Researcher: The target is WD repeat-containing protein 55 (WDR55) from Arabidopsis thaliana: MEIDLGANAFGIDFHPSTNLVAAGLIDGHLHLYRYDSDSSLVRERKVRAHKESCRAVRFIDDGQRIVTASADCSILATDVETGAQVAHLENAHEDAVNTLINVTETTIASGDDKGCVKIWDTRQRSCSHEFNAHEDYISGMTFASDSMKLVVTSGDGTLSVCNLRTSKVQSQSEFSEDELLSVVIMKNGRKVICGTQNGTLLLYSWGFFKDCSDRFVDLAPNSVDALLKLDEDRLITGCDNGIISLVGILPNRIIQPIGSHDYPIEDLALSHDKKFLGSTAHDSMLKLWNLEEILEGSNVNSGNASGAAEDSDSDNDGMDLDNDPSKSSKGSKRKTKSKANTLNATNNFFADL

The starting nanobody is: DVQLVESGGGLVQPGGSLRLSCAASGFTFVKYWVSWFRQAPGKEREFIGAISRTGGTTYYADSEKGRFTISRDNSKNTLYLQMNSLRPEDTAVYYCAAQYRYFVGYPSFYDYWGQGTLVTVSS

Here is the predicted structure of the unmutated complex.
């Protein structure tokens, strides 16, 4: 199911318990949509949240509030039921705020265009931590709740690990020779996966962040602007060729397409019940993909409804469906032309914690 | 200094073909999406199409699909527009533009613009 938002959306987030999805738009509006399994997205609310683009959106307080961040350097909280402004942090950053994630029930993280990361207490409405490890825009953030560490990626080509208990940047990687655009934690906290501008996935071992331990190079040479964790072995990629794919990690392989847009993918998110993947792109469209049907159809693959076959290994023309993304060969280019969807695992994962 | 310099414009008959070039200097060309826009007399500037940083993906406005082909040569820092089956309505100033981030096709997100080259399609 899909809807024309009337403008491009920078970010989306799903309500933690109901069938609502929020989108932050280039014109500074916040949109709320109600969806169901049978039909269309219906706009429930439109709020002029910011005077400049709304770059990020997150539900907080069990979905009673929405936090938005903007190119106008502010962070705003909006009541979901009434649409009224609840809190406004003018000058939350000195630069355009382009990322938000949930950290704990009472804290969120924000990142700006110049590499500043701030942690906010949502009850006190105050900044509790500030980290300045990066020299270029913050592109992605993910949180490891068991150790209270925030993993941050940047256009400066590095990732950093910020320790919320000590209020210090604990480590920072060497320059990866490309911009890091997206990040997820997988393998029960043992691996950190980064999407890059050239289409490579970089795999870091937890605790050994100086350089990556593995590279997955079989994706098309298109930037990986969005990553979502589906489970400990699979993630979803959203790329600037408009393709959304299900990807296996260790063994590294492209499992199947999920969906597509006619323009580059901007953001992805997972519904609260994990039945729907939401995607936005440079086409002003919001698309919801029924993952249960798509992944179930994949299991029967090739139209042979009885096989229960995994399309994951034998029929991939990529031939590199196993392990080791350090292979720089690229059969996968020829296979990625259909359309696929991505989940935003960084946000959904930590929103559940 | 950053420069984008278009060339190859001129007078051509209806049904003819023209190849435009855009030479880039002063920035890391391969890190940018590059696009063609045009502006006909008395009209708004319109998006023609864009090509990804590596040249692997192209996007075209619906009205121009099939007649125009965008390509790039990163070793020469050059963007190209091949125009076929030209019509009088294609008469315009053609601009190349480069963008680092954000939405493709939105003029406000383009960091650098060329001066333009005039294409006239007329008998």
């Amino acid at each position: 199911m899909e809807i024309d938002l009337g403008a491009n959306a920078f970010g989306i987030d799903f309500h933690p318990s109901t069938n609502l999805v929020a989108a932050g738009l280039i014109d500074g509006h916040l949109h709320l949509y109600r969806y169901d399994s049978d039909s269309s997205l219906v706009r429930e609310r439109k709020v002029r949240a910011h005077k400049e683009s709304c770059r990020a959106v997150r539900f907080i307080d069990d979905g009673q509030r929405i936090v938005t961040a903007s190119a106008d350097c502010s962070i705003l909280a909006t009541d979901v039921e009434t649409g009224a402004q609840v809190a406004h942090l003018e000058n939350a950053h000195e630069d355009a705020v382009n990322t938000l994630i949930n950290v704990t029930e009472t804290t969120i993280a924000s990142g700006d265009d110049k590499g500043c990361v701030k942690i906010w207490d949502t009850r006190q409405r105050s900044c509790s931590h500030e980290f300045n490890a990066h020299e270029d825009y913050i592109s992605g953030m993910t949180f490891a709740s068991d150790s209270m560490k925030l993993v941050v990626t940047s256009g400066d080509g590095t990732l950093s690990v910020c320790n919320l208990r000590t209020s210090k940047v604990q480590s920072q990687s060497e320059f990866s020779e490309d911009e890091l655009l997206s990040v997820v934690i997988m393998k029960n906290g043992r691996k950190v996966i980064c999407g890059t501008q050239n289409g490579t996935l970089l795999l870091y071992s937890w605790g050994f962040f100086k350089d990556c331990s593995d590279r997955f190079v079989d994706l098309a040479p298109n930037s990986v602007d969005a990553l979502l964790k589906l489970d400990e072995d699979r993630l979803i990629t959203g790329c600037d060729n408009g393709i959304i794919s299900l990807v296996g990690i260790l063994p590294n392989r492209i499992i199947q397409p999920i969906g597509s847009h006619d323009y580059p993918i901007e953001d992805l998110a997972l519904s609260h019940d994990k039945k729907f993947l939401g995607s936005t792109a440079h086409d002003s469209m919001l698309k919801l993909w029924n993952l249960e049907e798509i992944l179930e159809g994949s299991n029967v693959n090739s139209g042979n409804a009885s096989g229960a076959a995994e399309d994951s290994d034998s029929d991939n023309d990529g031939m590199d469906l196993d392990n080791d993304p350090s292979k720089s060969s690229k059969g996968s280019k020829r296979k990625t032309k259909s359309k696929a969807n991505t989940l935003n695992a960084t946000n959904n994962f930590f929103a559940d914690l | 200094d950053v420069q984008l310099v278009e060339s190859g414009g001129g007078l051509v008959q209806p049904g003819g073909s023209l190849r435009l070039s855009c030479a880039a200097s002063g920035f890391t060309f391969v890190k940018y999406w590059v696009s063609w826009f045009r502006q006909a007399p008395g009209k708004e500037r319109e998006f023609i199409g864009a090509i990804s940083r590596t040249g692997g993906t192209t996007y075209y406005a619906d009205s121009e699909k099939g007649r125009f082909t965008i390509s790039r040569d990163n070793s020469k820092n050059t963007l190209y527009l091949q125009m076929n089956s030209l019509r009088p309505e294609d008469t315009a100033v053609y601009y190349c533009a480069a963008q680092y981030r954000y939405f493709v096709g939105y003029p406000s997100f383009y960091d650098y613009w060329g001066q333009g080259t005039l294409v006239t399609v007329s008998s």

Modeller: All structures and binding effects here are inferred by computation, not measured.

Researcher: Numbering each chain sequentially, binder R101 in CDR3 forms a salt bridge with target D113 and rests against Y137. Assess whether R101→M damages binding.

Modeller: It does; predicted binding suffers greatly, and no reliable docked arrangement emerges. Methionine is long but uncharged, so losing the pairing with D113 is the likely cause. The starting design remains our template.

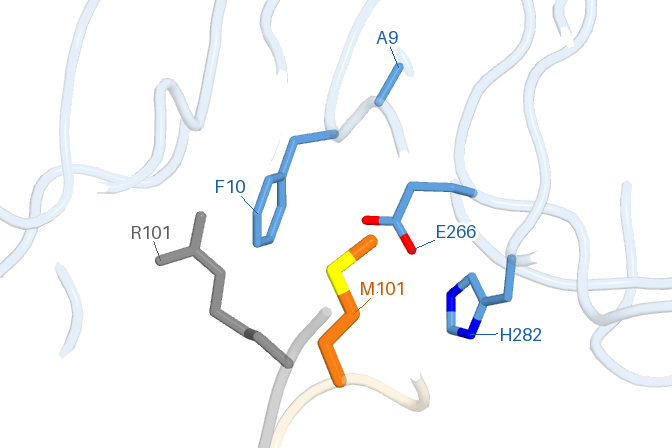
R101→M near target A9, F10, E266 and H282, with the old binder overlaid on the new pose, the old side chain gray, the new one orange and target residues blue. The close-ups each come from a single predicted structure, whose polar contacts are dashed; the text counts only contacts that most of the models share.

Researcher: Binder W33 in CDR1 lies against target D240 and P264. What is the expected affinity change for W33→R?

Modeller: A large decrease, with the binder's placement uncertain. Arginine could in principle pair with D240, but this spot seems to need the broad ring against the proline.

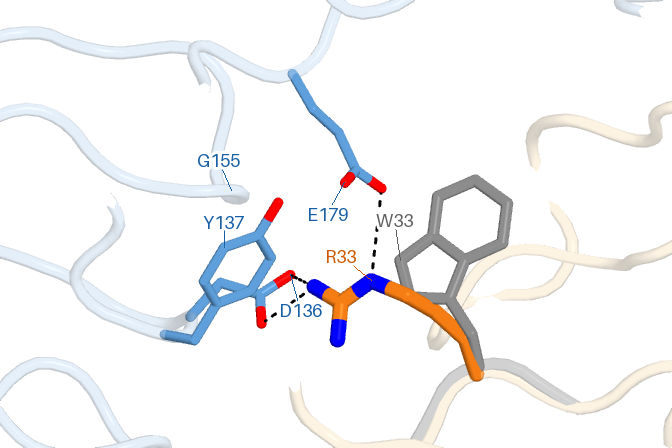
W33→R, with the old binder overlaid on the new pose, near target D136, Y137, G155 and E179.

Researcher: Binder V30 in CDR1 has no lasting contact with the target. Can you tell me whether V30→K improves or worsens binding?

Modeller: Neither; it looks neutral in the prediction, and the template stays. The lysine finds no steady partner either, which may explain why. Elsewhere, binder Y59 adds contacts with target N241 and G242, and binder F109 with target F10, without evident benefit.

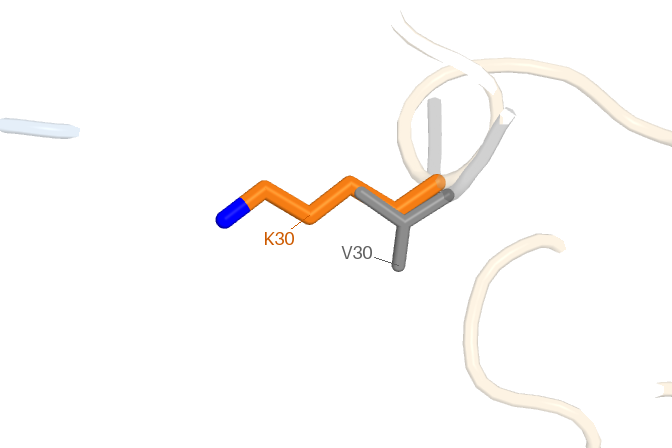
V30→K, with no target residue close enough to draw.

Researcher: Is binding gained or reduced with V30→N, at that same noncontacting position?

Modeller: Slightly gained, as modelled, so N30 enters the template. The pose shifts and binder F109 reaches target F10, but the lysine variant has that contact too. With N30 itself making no steady contact, the gain is unexplained.

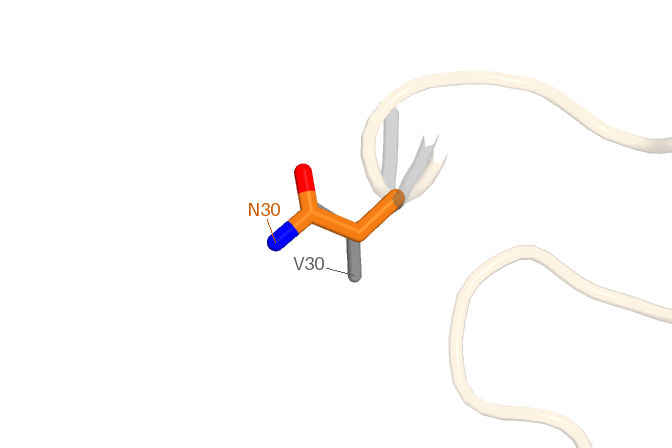
V30→N, with no target residue within drawing distance.

Researcher: In this template, binder K31 in CDR1 forms a salt bridge with target D178. Following K31→Q, how does the binder compare?

Modeller: It is predicted to bind far worse than the template and has no dependable pose. Glutamine can hydrogen bond but lacks the positive charge that this acidic target loop probably favors.

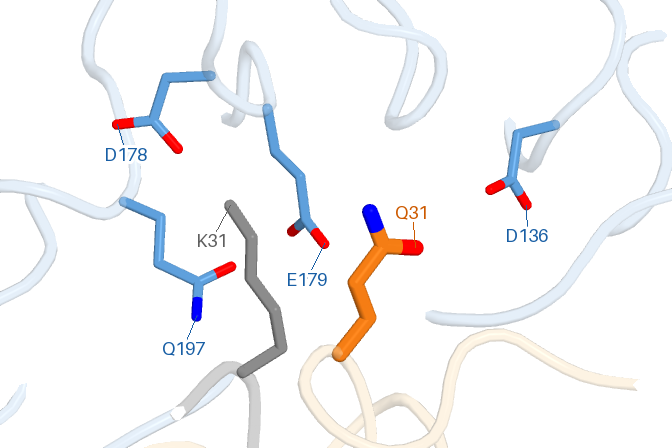
K31→Q beside target D136, D178, E179 and Q197.

Researcher: Binder T57 in CDR2 hydrogen bonds to target N222 and touches N241, while the backbone of binder V104 in CDR3 hydrogen bonds to target H282. Assess whether T57→S together with V104→I damages binding.

Modeller: It doesn't; computed binding improves slightly, and both replacements join the template. Those contacts survive, and I104 now nestles against target Y263 and H282. As the pose shifts, binder Y100 gains contacts with target D136 and Y137, while binder R53 loses its salt bridge to target D240. Isoleucine's extra nonpolar surface may help, but this step cannot separate the two replacements.

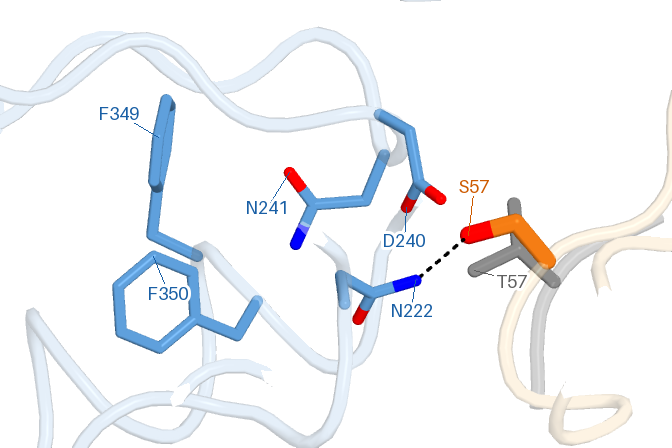
T57→S with target N222, D240, N241, F349 and F350.

Researcher: Binder K31 now only grazes target D178 and E179. What is the expected affinity change for K31→H?

Modeller: A large decrease, with no trustworthy placement on the target. Such light contacts hardly explain it. Histidine is mostly neutral, so, as with glutamine, lost attraction to the acidic loop is plausible.

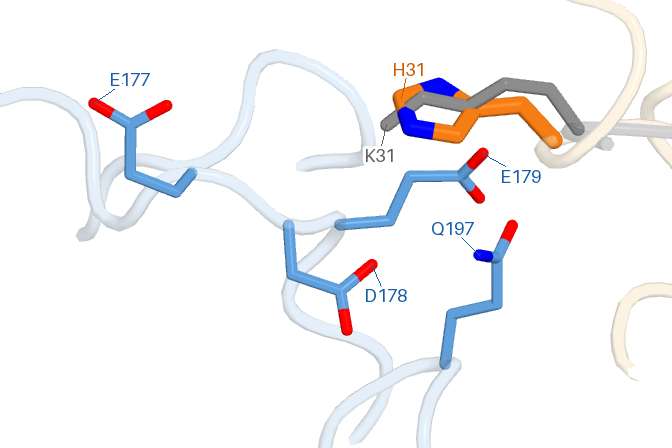
K31→H near target E177, D178, E179 and Q197.

Researcher: Binder Y59 in CDR2 hydrogen bonds to the backbone of target D240 and lies across D262, Y263 and P264. Can you tell me whether Y59→S improves or worsens binding?

Modeller: It worsens predicted binding severely, leaving the docking uncertain. Serine retains a hydroxyl, but without the ring it probably can neither reach that backbone nor cover the neighboring loop.

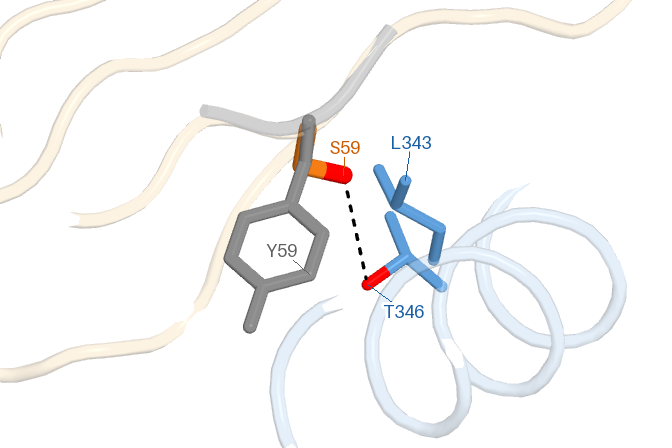
Y59→S, with the old binder overlaid on the new pose, near target L343 and T346.

Researcher: Binder F109 in CDR3 sits against target F10 and I26. Is binding gained or reduced with F109→A?

Modeller: Greatly reduced, by prediction, and no convincing complex emerges. Alanine's methyl group is probably too small to cover this hydrophobic patch.

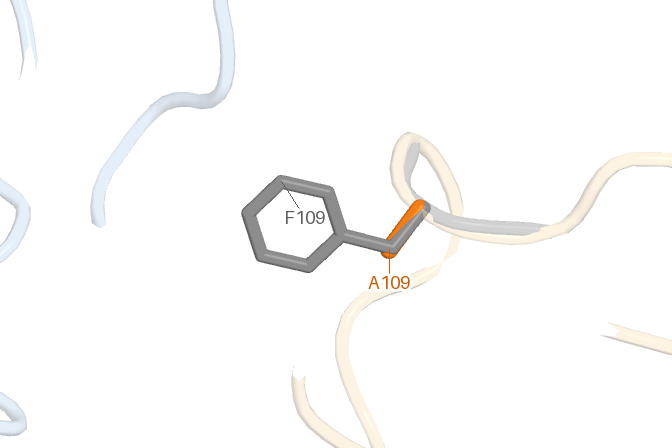
F109→A, with the old binder overlaid on the new pose and no target residue near enough to draw.

Researcher: Binder I104 presses against target Y263 and H282, and its backbone hydrogen bonds to H282. Following I104→K, how does the binder compare with the template?

Modeller: It is expected to bind far worse, and its position is unresolved. Valine and isoleucine both fit here, suggesting that these target rings prefer a branched, nonpolar neighbor to a flexible, charged one.

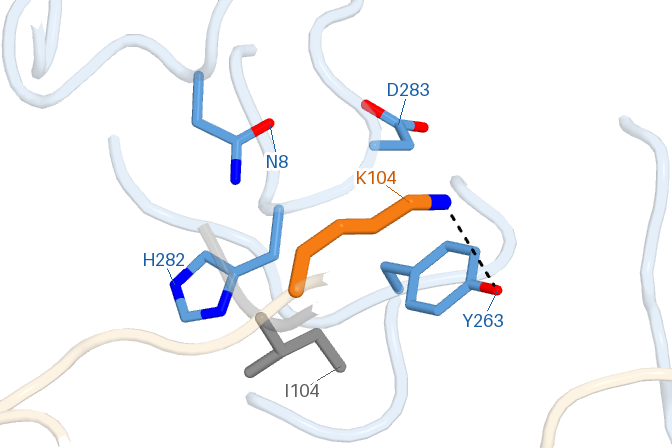
I104→K, with the old binder overlaid on the new pose, near target N8, Y263, H282 and D283.

Researcher: Binder Y100 in CDR3 hydrogen bonds to target D136 and E179 and leans on Y137 and E179. Assess whether Y100→R damages binding.

Modeller: It doesn't; predicted binding improves, and R100 goes into the template. In a shifted pose, it forms salt bridges with target D136 and E179, stays against Y137 and hydrogen bonds to the backbone of G155. The likely advantage is a positive group that can donate hydrogen bonds to both acidic side chains, where tyrosine offers only a neutral hydroxyl.

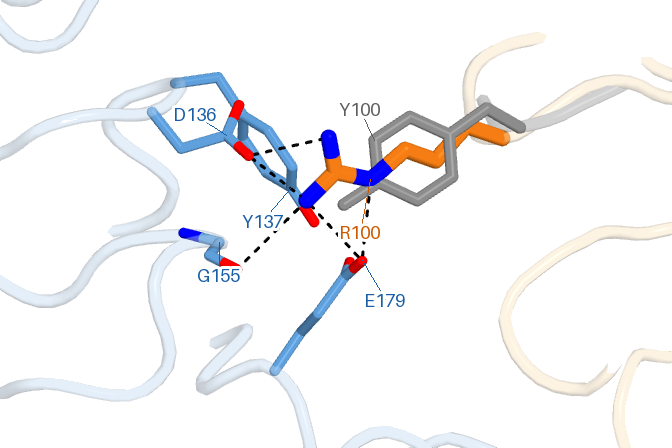
Y100→R among target D136, Y137, G155 and E179.

Researcher: Binder K31 now hydrogen bonds to the backbone of target E177, and binder R101 still pairs with target D113 and touches Y137. What is the expected affinity change for K31→Y with R101→Q?

Modeller: A large decrease. Y31 keeps the E177 bond and adds contacts with target Q197, L343, N344 and F349. Q101 touches target Y137, K327, K330 and T336, but the D113 salt bridge is gone. The pose moves, and binder S57 and Y102 lose their hydrogen bonds to target N222 and R55, respectively. New contacts with the target's C-terminal stretch apparently cannot make up for removing two positive charges, though neither replacement can be blamed alone.

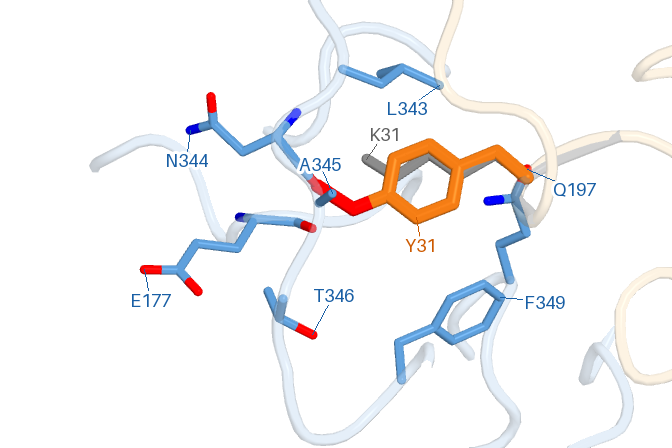
K31→Y, with the old binder overlaid on the new pose, near target E177, Q197, L343, N344 and F349.

Researcher: Binder W33 rests on target D240 and P264. Binder Y102 in CDR3 lies against target F10 and R55 and hydrogen bonds to R55 and D113. Can you tell me whether W33→M with Y102→Q improves or worsens binding?

Modeller: The pair worsens modelled binding sharply. M33 only brushes its partners, and Q102 retains just the hydrogen bond to R55. With the pose altered, binder R101 loses its bridge to target D113, and binder F109 leaves target F10. Lost aromatic surface is a likely cause, but this step doesn't show which ring matters more.

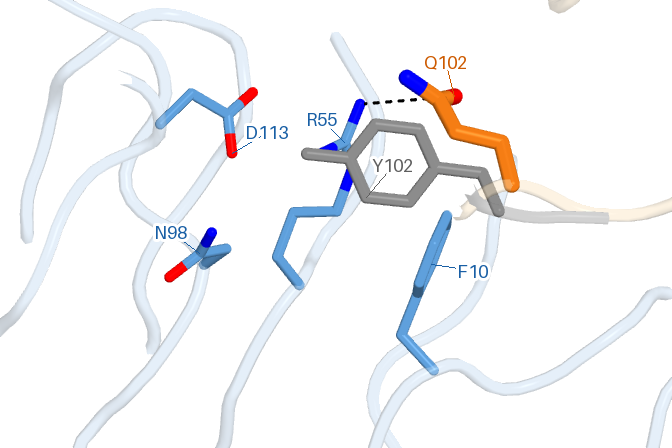
Y102→Q beside target F10, R55, N98 and D113.

Researcher: Binder F103 in CDR3 is surrounded by target N8, A9, F10, I26, E266 and H282. Is binding gained or reduced with F103→Y?

Modeller: Reduced, according to the prediction. Tyrosine adds a hydrogen bond to the backbone of target A9 but loses I26. The pose changes, and binder R100 comes away from target Y137. Accommodating the hydroxyl probably costs more in fit than the bond returns.

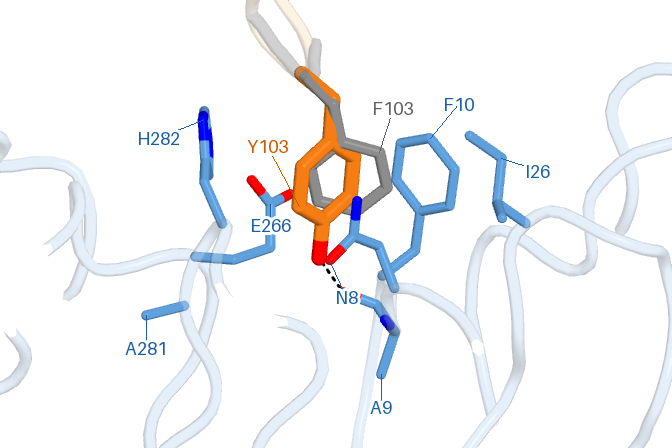
F103→Y among target N8, A9, F10, I26, E266 and H282.

Researcher: Which design ranks highest overall?

Modeller: The template carrying V30→N, T57→S, V104→I and Y100→R. It has a confidently modelled interface and is predicted to bind far better than the start. Its sequence is: DVQLVESGGGLVQPGGSLRLSCAASGFTFNKYWVSWFRQAPGKEREFIGAISRTGGSTYYADSEKGRFTISRDNSKNTLYLQMNSLRPEDTAVYYCAAQRRYFIGYPSFYDYWGQGTLVTVSS

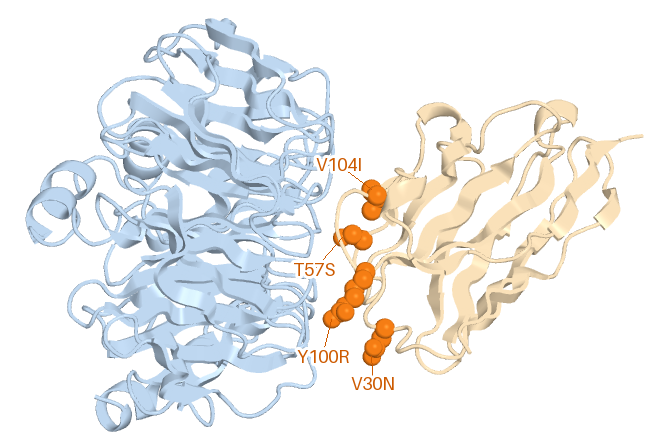
The whole final complex, with the target pale blue, the binder pale orange and side chains that differ from the start as orange spheres.

Researcher: What does this target want from a binder?

Modeller: The predictions favor positive charge facing its acidic loops: binder R100 between target D136 and E179, binder R101 at target D113, and binder K31 near target E177 to E179.

They also favor aromatic and nonpolar cover. Binder F103 and F109 meet target F10 and I26, while binder W33 and Y59 meet target D240 and P264. Binder Y102 combines ring contact with hydrogen bonding around target R55, although its replacement is only seen in a pair. Binder position 104 suits a branched, nonpolar side chain, and position 57 accepts serine or threonine beside target N222. Binder position 30 appears to matter little.

The predictions argue against neutralizing binder K31 or R101, shrinking the interface rings, putting positive charge at binder positions 33 or 104, or adding a hydroxyl to binder F103, even when a new contact comes with the change.